# Reading a minibinder's interface with adenosylcobinamide kinase

The binder covers a patch of adenosylcobinamide kinase from Bacillaceae where a phenylalanine-bearing loop runs into a positively charged helix, beside a turn rich in aromatic and hydrophobic residues. Two helices of the 70-residue minibinder lie against this surface.

Target sequence: MHVIFGGAFNGKRAFVEKKLAGRHVQWIDAGEELPTTLFLDKEILVITGFETLQQDQLNIWFTHLKKWDAEKEVYVIANEIGRGIVPMEASMRKLRDDVGRFYQQLFAVAESVTRIWYGIPQTIKGDVHNENLH

Starting binder: HLSAPQQLERLRLKNERLKRRNEARHAARAAAGLGGEALRELERELEREANEFMAPQYDEVWRIWAEAAQ

Structure prediction before any mutation:
């Protein structure tokens, strides 16, 4: 599993699109889809939209992502919540904390973690060569 | 003659200006009371704009990384 992590408006999707250019990719929005009802018809999956999910939904997604990663090439775009925006309500802090724990679970099982910092990739975990090759 | 890290730092500085501008636009709309689906629509628009701006930058990033991998 490959995780692309960073703050909003950093071009994370464009980075992944460039990395996977010319390949057959299924894009999945976790905020709009359920992992139990999805039909998977590609060998490369890119999943986004975890930042709006509640803890019970995140737990279900984590189980399915691990299962899919055993047989498919799985990419996750992990959006950092709350950085550089208005003061947070208590409910938003809880959401940020729950999603943050989910991201830590992903980092632990991921083959690679890439942070996008002002548009520039930084390898946090794994092999830099995957970022340079198609 | 710039090294791969120096070339990437120049690109980072170029991209920082756009990211800060988009963060300010988001913060201004959120502070003005934009919420719920309207704020999510703005976020999607700003992500689209950032990705469109970044796409040609990532062509250059990949070229620099490919040269460094020799």
């Amino acid at each position: 599993m490959h995780v692309i992590f960073g703050g909003a408006f950093n071009g994370k999707r464009a980075f992944v699109e460039k990395k996977l250019a010319g390949r057959h990719v299924q894009w999945i929005d976790a905020g709009e889809e359920l992992p139990t009802t999805l039909f998977l018809d590609k060998e490369i999956l890119v999943i986004t939209g975890f930042e709006t999910l509640q803890q019970d939904q995140l737990n279900i997604w984590f189980t399915h992502l691990k299962k899919w990663d055993a047989e498919k090439e799985v990419y996750v775009i992990a959006n950092e919540i709350g950085r550089g925006i208005v003061p947070m309500e208590a409910s938003m802090r809880k959401l940020r904390d729950d999603v943050g724990r989910f991201y830590q679970q992903l980092f632990a099982v991921a083959e690679s973690v890439t942070r996008i910092w002002y548009g520039i990739p930084q390898t946090i975990k794994g092999d830099v060569h995957n970022e340079n090759l198609h | 003659h710039l090294s791969a890290p120096q070339q990437l730092e120049r690109l980072r500085l170029k991209n920082e200006r756009l990211k800060r501008r988009n963060e300010a636009r988001h913060a201004a709309r959120a502070a003005a009371g934009l919420g719920g689906e309207a704020l999510r629509e703005l976020e999607r628009e700003l992500e689209r704009e950032a990705n469109e701006f970044m796409a040609p930058q990532y062509d250059e990033v990949w070229r620099i990384w490919a040269e460094a991998a020799q």

Every structure and binding outcome here is predicted by computation, and none is measured. Each variant is ranked against the parent sequence, meaning the best design so far. Substitutions always belong to the binder.

## A55M

Does A55M weaken or strengthen the binder's predicted grip?

Prediction: Neither, the grip is essentially unchanged.

On the second helix, alanine only grazes target A14, while methionine rests against A14 and E17. The added contact brings no evident benefit, so alanine stays.

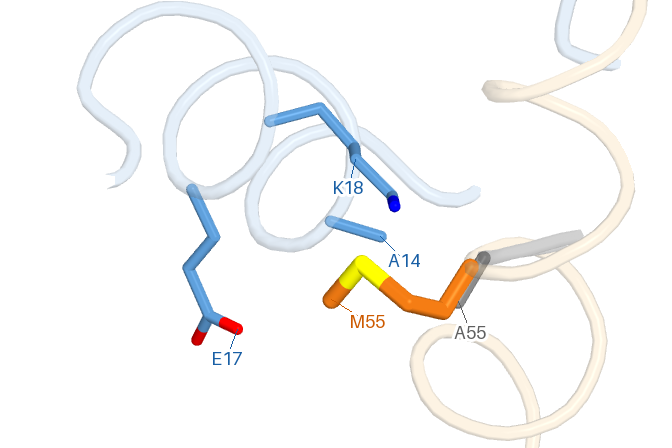
A55M beside target A14, E17 and K18, with the old side chain gray, the new one orange and target residues blue. Throughout, dashed lines are the polar contacts of just the one model drawn; the text goes by what most predictions agree on, which may be fewer bonds.

## W62E

In modelled binding, is W62E an improvement or a regression?

Prediction: An improvement.

The second-helix tryptophan lies against target F15, K18 and K19, whereas glutamate makes no lasting contact in this model. An acid may suit this lysine-rich surface better than a bulky ring. Elsewhere, binder K19 gains a hydrogen bond to target A8's backbone, and binder E23 reaches target F9. W62E is carried forward.

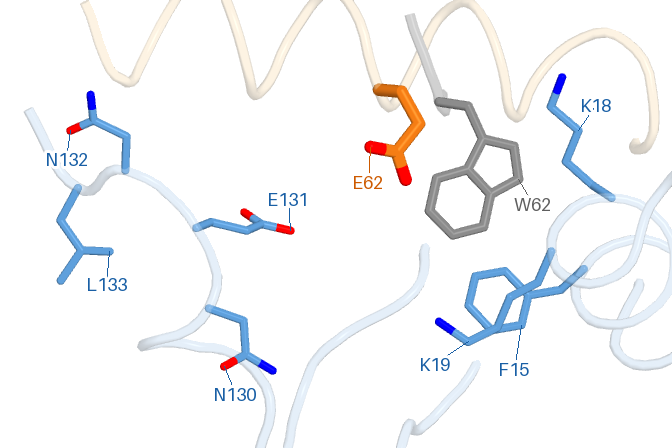
W62E with target residues including F15, K18 and K19.

## D59K+A69H

Should we expect D59K+A69H to be a downgrade from the parent sequence?

Prediction: Yes, a large downgrade.

Binder D59 forms a salt bridge with target K18, while A69, near the second helix's end, has no stable partner. The variant cannot be placed reliably on the target. Repulsion between lysines is plausible, but the substitutions are not tested separately.

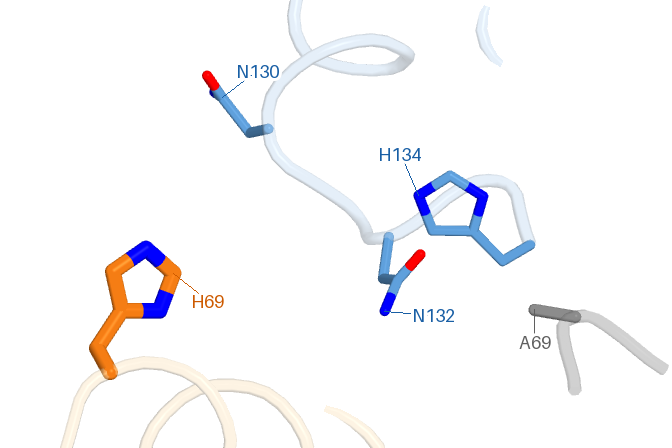
A69H, overlaid on the parent's pose, near target N130, N132 and H134.

## N51E

Is N51E expected to loosen or tighten the binder's hold?

Prediction: It loosens it greatly.

Binder N51 nestles against target G11, R13 and A14, hydrogen-bonding to the backbone of R13 and A14 where their helix begins. With glutamate, the binding arrangement becomes uncertain. The longer side chain probably overshoots this close-fitting site.

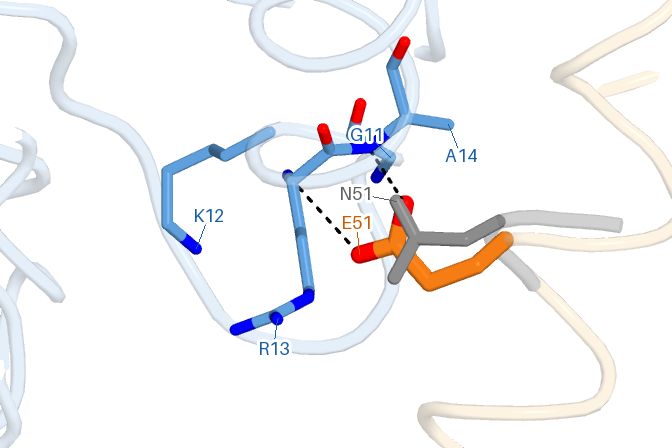
N51E beside target G11, K12, R13 and A14.

## L46Y+W65R

Is L46Y+W65R a computed improvement or a regression?

Prediction: An improvement.

Tyrosine keeps leucine's contact with target F9. Farther along the second helix, arginine replaces tryptophan's packing against target P121 with a hydrogen bond to its backbone. Binder E43 also meets target F9, and binder E47 meets target A8. Either aromatic packing or the new bond could help, and both substitutions join the parent sequence.

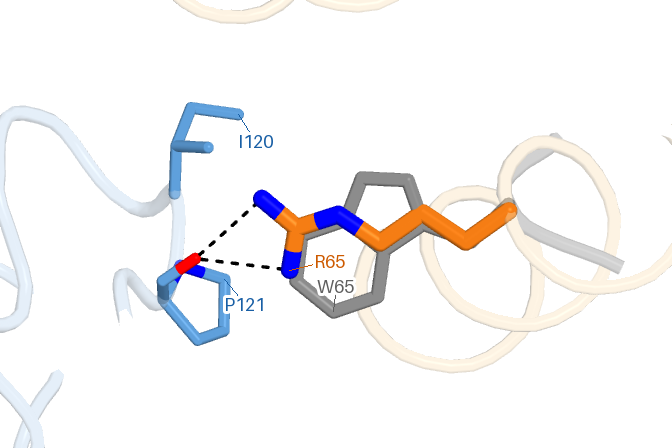
W65R beside target I120 and P121.

## L8R+R65K

Would L8R+R65K count as a downgrade in the model?

Prediction: Yes, a steep one.

L8, on the binder's first helix, only brushes target I120, while binder R65 bonds to target P121's backbone. No dependable complex emerges for the variant. Lysine may fail to reproduce arginine's bond, or the new charge at position 8 may interfere.

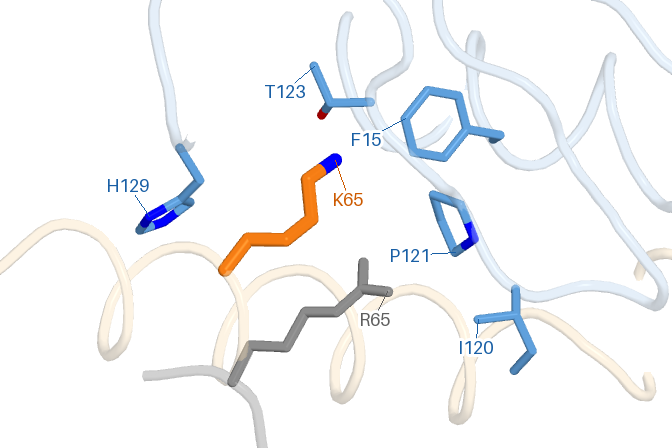
R65K, overlaid on the parent's pose, near target F15, I120 and P121.

## Y46S

Does Y46S weaken or strengthen the modelled grip?

Prediction: It weakens it.

Serine still touches target F9, but binder N22 and E43 lose that ring, and binder E47 loses target A8. Gains elsewhere, including binder H26 against F9, do not compensate. A large side chain at 46 seems to support the surrounding packing.

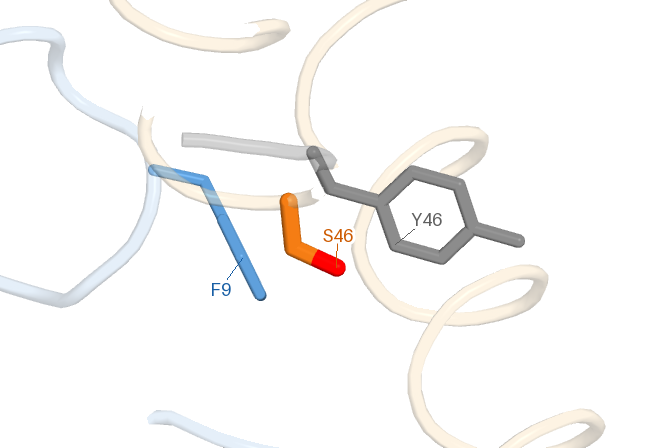
Y46S beside target F9.

## Y58K

For predicted binding, is Y58K a step forward or back?

Prediction: A long step back.

Binder Y58 sits among target A14, F15, K18 and P121 and hydrogen-bonds to the backbone of target G11. The lysine variant has no trustworthy placement. It probably suffers from losing the ring and bringing positive charge near target K18.

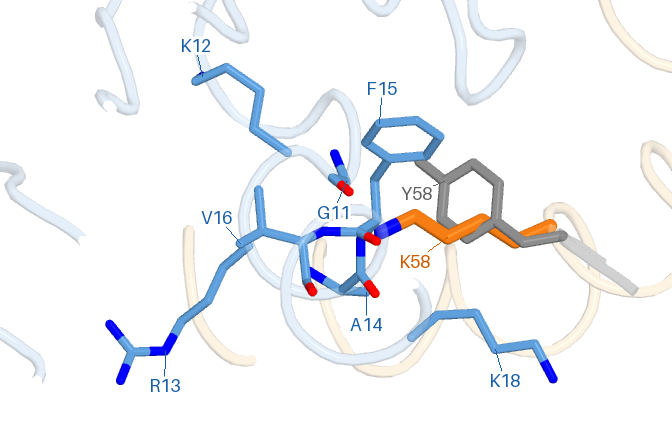
Y58K, overlaid on the parent's pose, near target G11, A14, F15 and K18.

## N51D+Y58F

Should N51D+Y58F be considered a predicted downgrade?

Prediction: No, essentially a lateral move.

Aspartate, similar in size to asparagine, keeps the backbone bond to target A14 but loses the one to R13. Phenylalanine gives up the bond to target G11 while preserving the ring's packing. Size at 51 and a ring at 58 appear to matter more than those lost bonds. The parent sequence is unchanged.

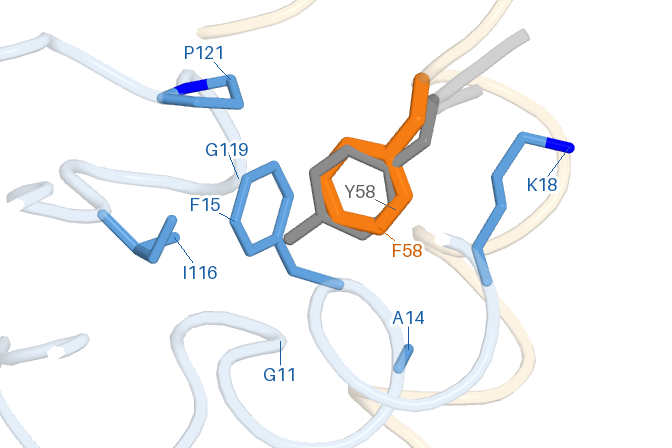
Y58F among target G11, A14, F15, K18 and P121.

## E47I

Does E47I loosen or tighten the computed hold?

Prediction: It loosens it sharply.

Binder E47 lies against target A8 and F9 and hydrogen-bonds to F9's backbone. With isoleucine, the model cannot position the binder confidently. A branched hydrocarbon side chain offers no hydrogen bond, so a polar anchor is probably lost.

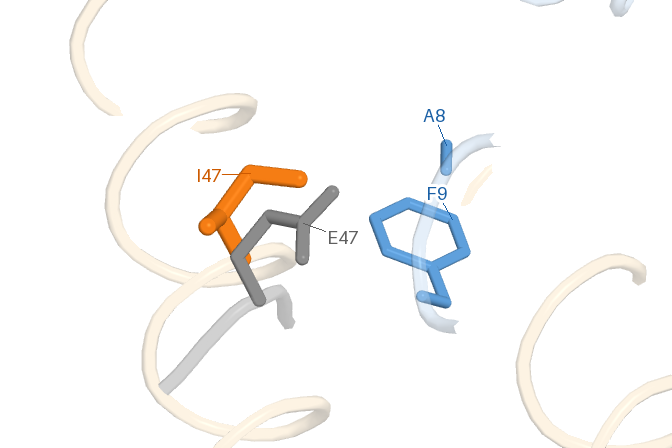
E47I, overlaid on the parent's pose, beside target A8 and F9.

## M54F

Is M54F an improvement or a regression in expected binding?

Prediction: A regression.

Methionine, midway along the second helix, touches target N10 and G119, and phenylalanine adds G11 and Y118. However, binder N22 and E23 lose target F9, and binder E47 loses target A8. The rigid ring may gain local contact by disturbing the wider fit.

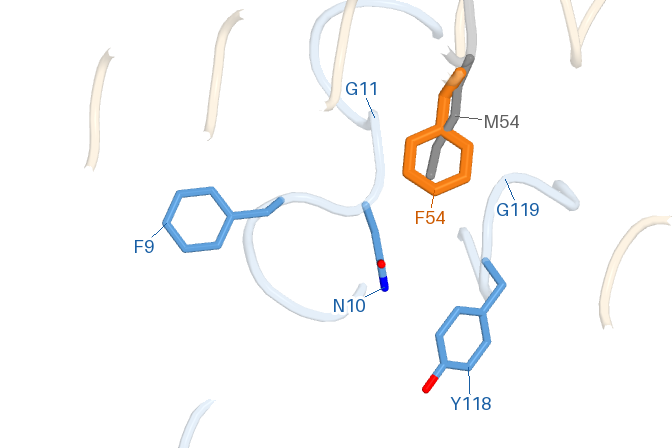
M54F among target F9, N10, G11, Y118 and G119.

## E16W+N51H

Is E16W+N51H expected to be a downgrade?

Prediction: Yes, a severe one.

In the parent sequence, first-helix E16 leans on target Y118, and N51 bonds to the backbone of target R13 and A14. The variant's position is unresolved. Histidine may crowd that site, consistent with N51E, though tryptophan could also contribute.

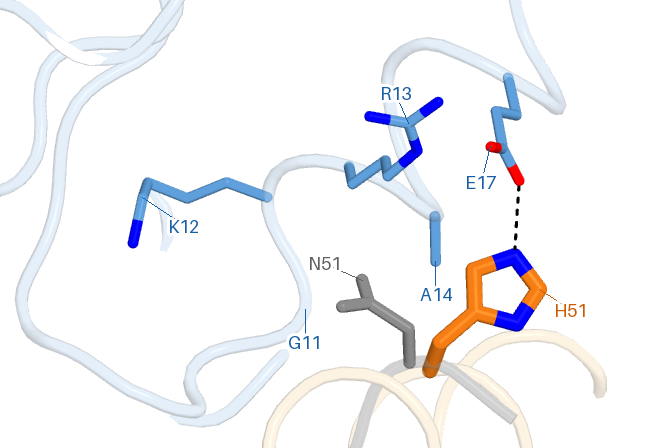
N51H near target G11, R13, A14 and E17.

## R20L+E47K

Does R20L+E47K weaken or strengthen the predicted grip?

Prediction: It weakens it greatly.

First-helix R20 only skims target Y118, whereas binder E47 bonds to target F9's backbone. The variant yields no reliable arrangement. Losing the glutamate is the likelier cause, given E47I, but R20L is not tested alone.

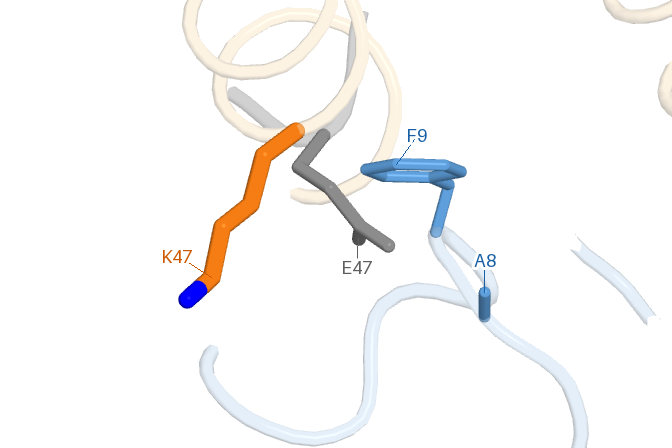
E47K beside target A8 and F9.

## R12E+R20M

In computed binding, is R12E+R20M an advance or a regression?

Prediction: A large regression.

First-helix R12 rests against target Y118 and I120. Glutamate keeps Y118 and hydrogen-bonds to target W117, but leaves I120. Methionine at 20 finds no steady partner, and binder K19 loses its bond to target A8. These shifts do not clearly explain so large a drop.

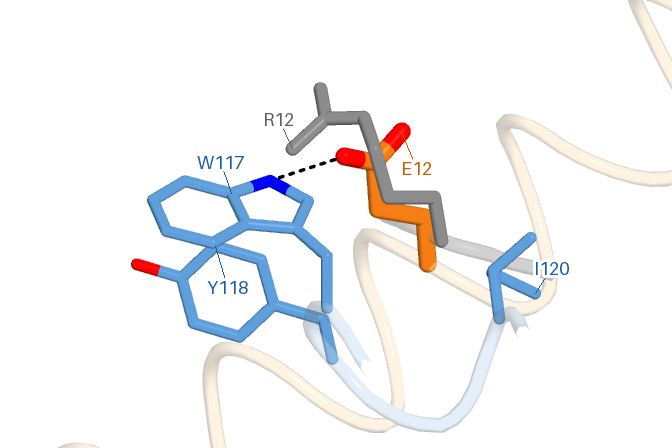
R12E beside target W117, Y118 and I120.

## E43V

Should we expect a downgrade from E43V?

Prediction: Yes, a major one.

Second-helix E43 borders target F9, and with valine the binder has no convincing placement. Valine is shorter, uncharged and less comfortable in a helix, any of which might matter.

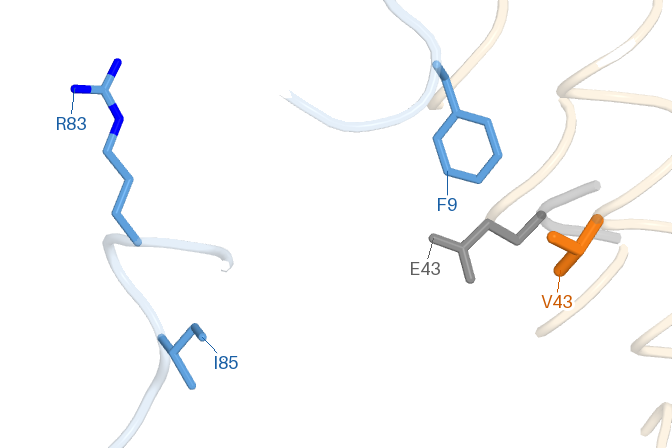
E43V near target F9, R83 and I85.

## D59E

Does D59E loosen or tighten the modelled hold?

Prediction: Neither, it is about the same.

Glutamate touches target K18 without retaining aspartate's salt bridge. The bridge therefore seems dispensable, at least while the position remains acidic. The parent sequence keeps D59.

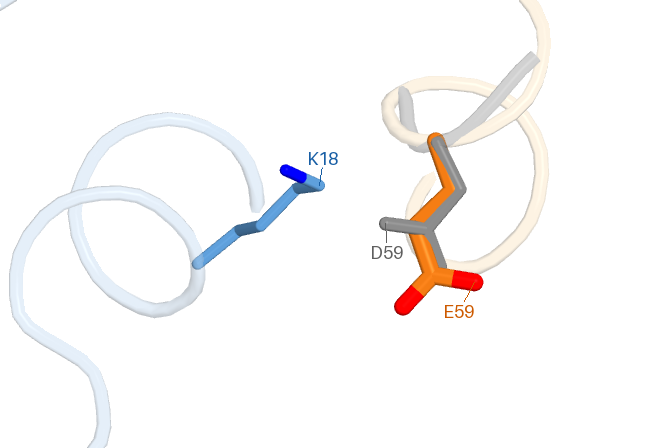
D59E beside target K18.

## E43I+M54L

Is E43I+M54L a predicted improvement or a regression?

Prediction: A severe regression.

Binder E43 contacts target F9, and binder M54 contacts target N10 and G119. The variant's complex is too uncertain to interpret. Isoleucine branches near the backbone as valine does, so it may repeat the E43V problem, although leucine's share is unknown.

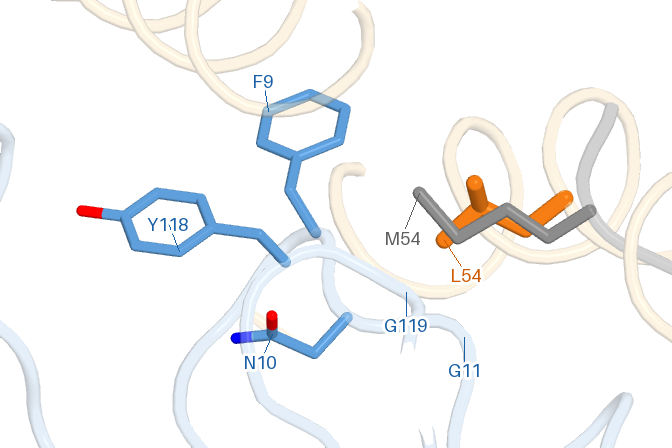
M54L among target F9, N10, G11, Y118 and G119.

## K19V

Would K19V be a computed downgrade from the parent sequence?

Prediction: No, a large upgrade.

On the binder's first helix, K19 touches target F9, N10 and Y118 and bonds to A8's backbone. Valine keeps only the aromatic partners, F9 and Y118. A compact hydrophobic group may fit between them without the cost of burying a charge. K19V is kept.

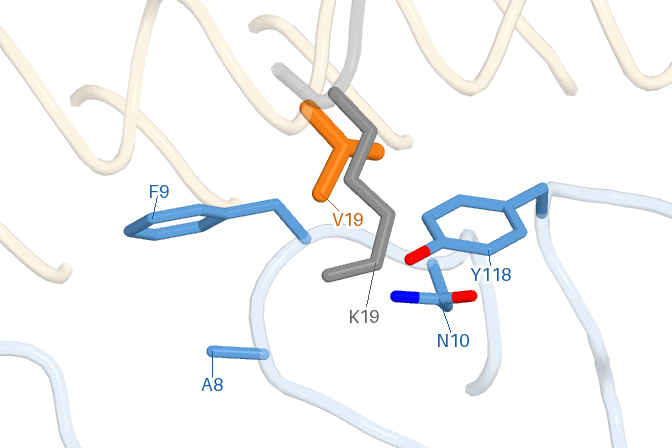
K19V among target A8, F9, N10 and Y118.

## What this target wants from a binder

The best design in the series carries K19V+L46Y+W62E+W65R. It has a confidently modelled interface and is predicted to bind far better than the start.

Final binder: HLSAPQQLERLRLKNERLVRRNEARHAARAAAGLGGEALRELEREYEREANEFMAPQYDEVERIRAEAAQ

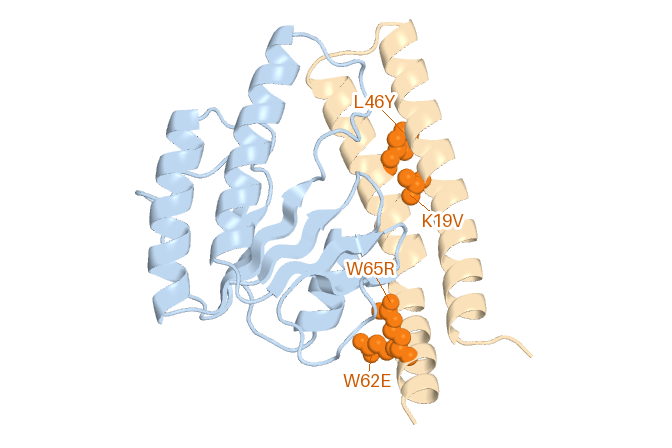
The final complex, with the target pale blue, the binder pale orange and side chains that differ from the start as orange spheres.

The predictions favor enclosing target F9, with a compact hydrophobic residue at binder position 19, a large one such as tyrosine at 46, and glutamates at 43 and 47. Where the target helix begins, they favor a short hydrogen-bonding side chain at binder 51, followed by flexible methionine at 54 and an aromatic ring at 58.

Near target K18, the models prefer acids at binder 59 and 62, both of which form salt bridges with it in the final complex. Arginines at binder 12 and 65 appear to suit the target stretch from W117 to P121, though that evidence comes only from paired substitutions.

The predictions argue against branched hydrophobic residues at binder 43 or 47, serine at 46, larger side chains at 51, phenylalanine at 54, and lysine at 58 or, probably, 47 and 59. Across this surface, they reward matching shape and charge more consistently than adding contacts.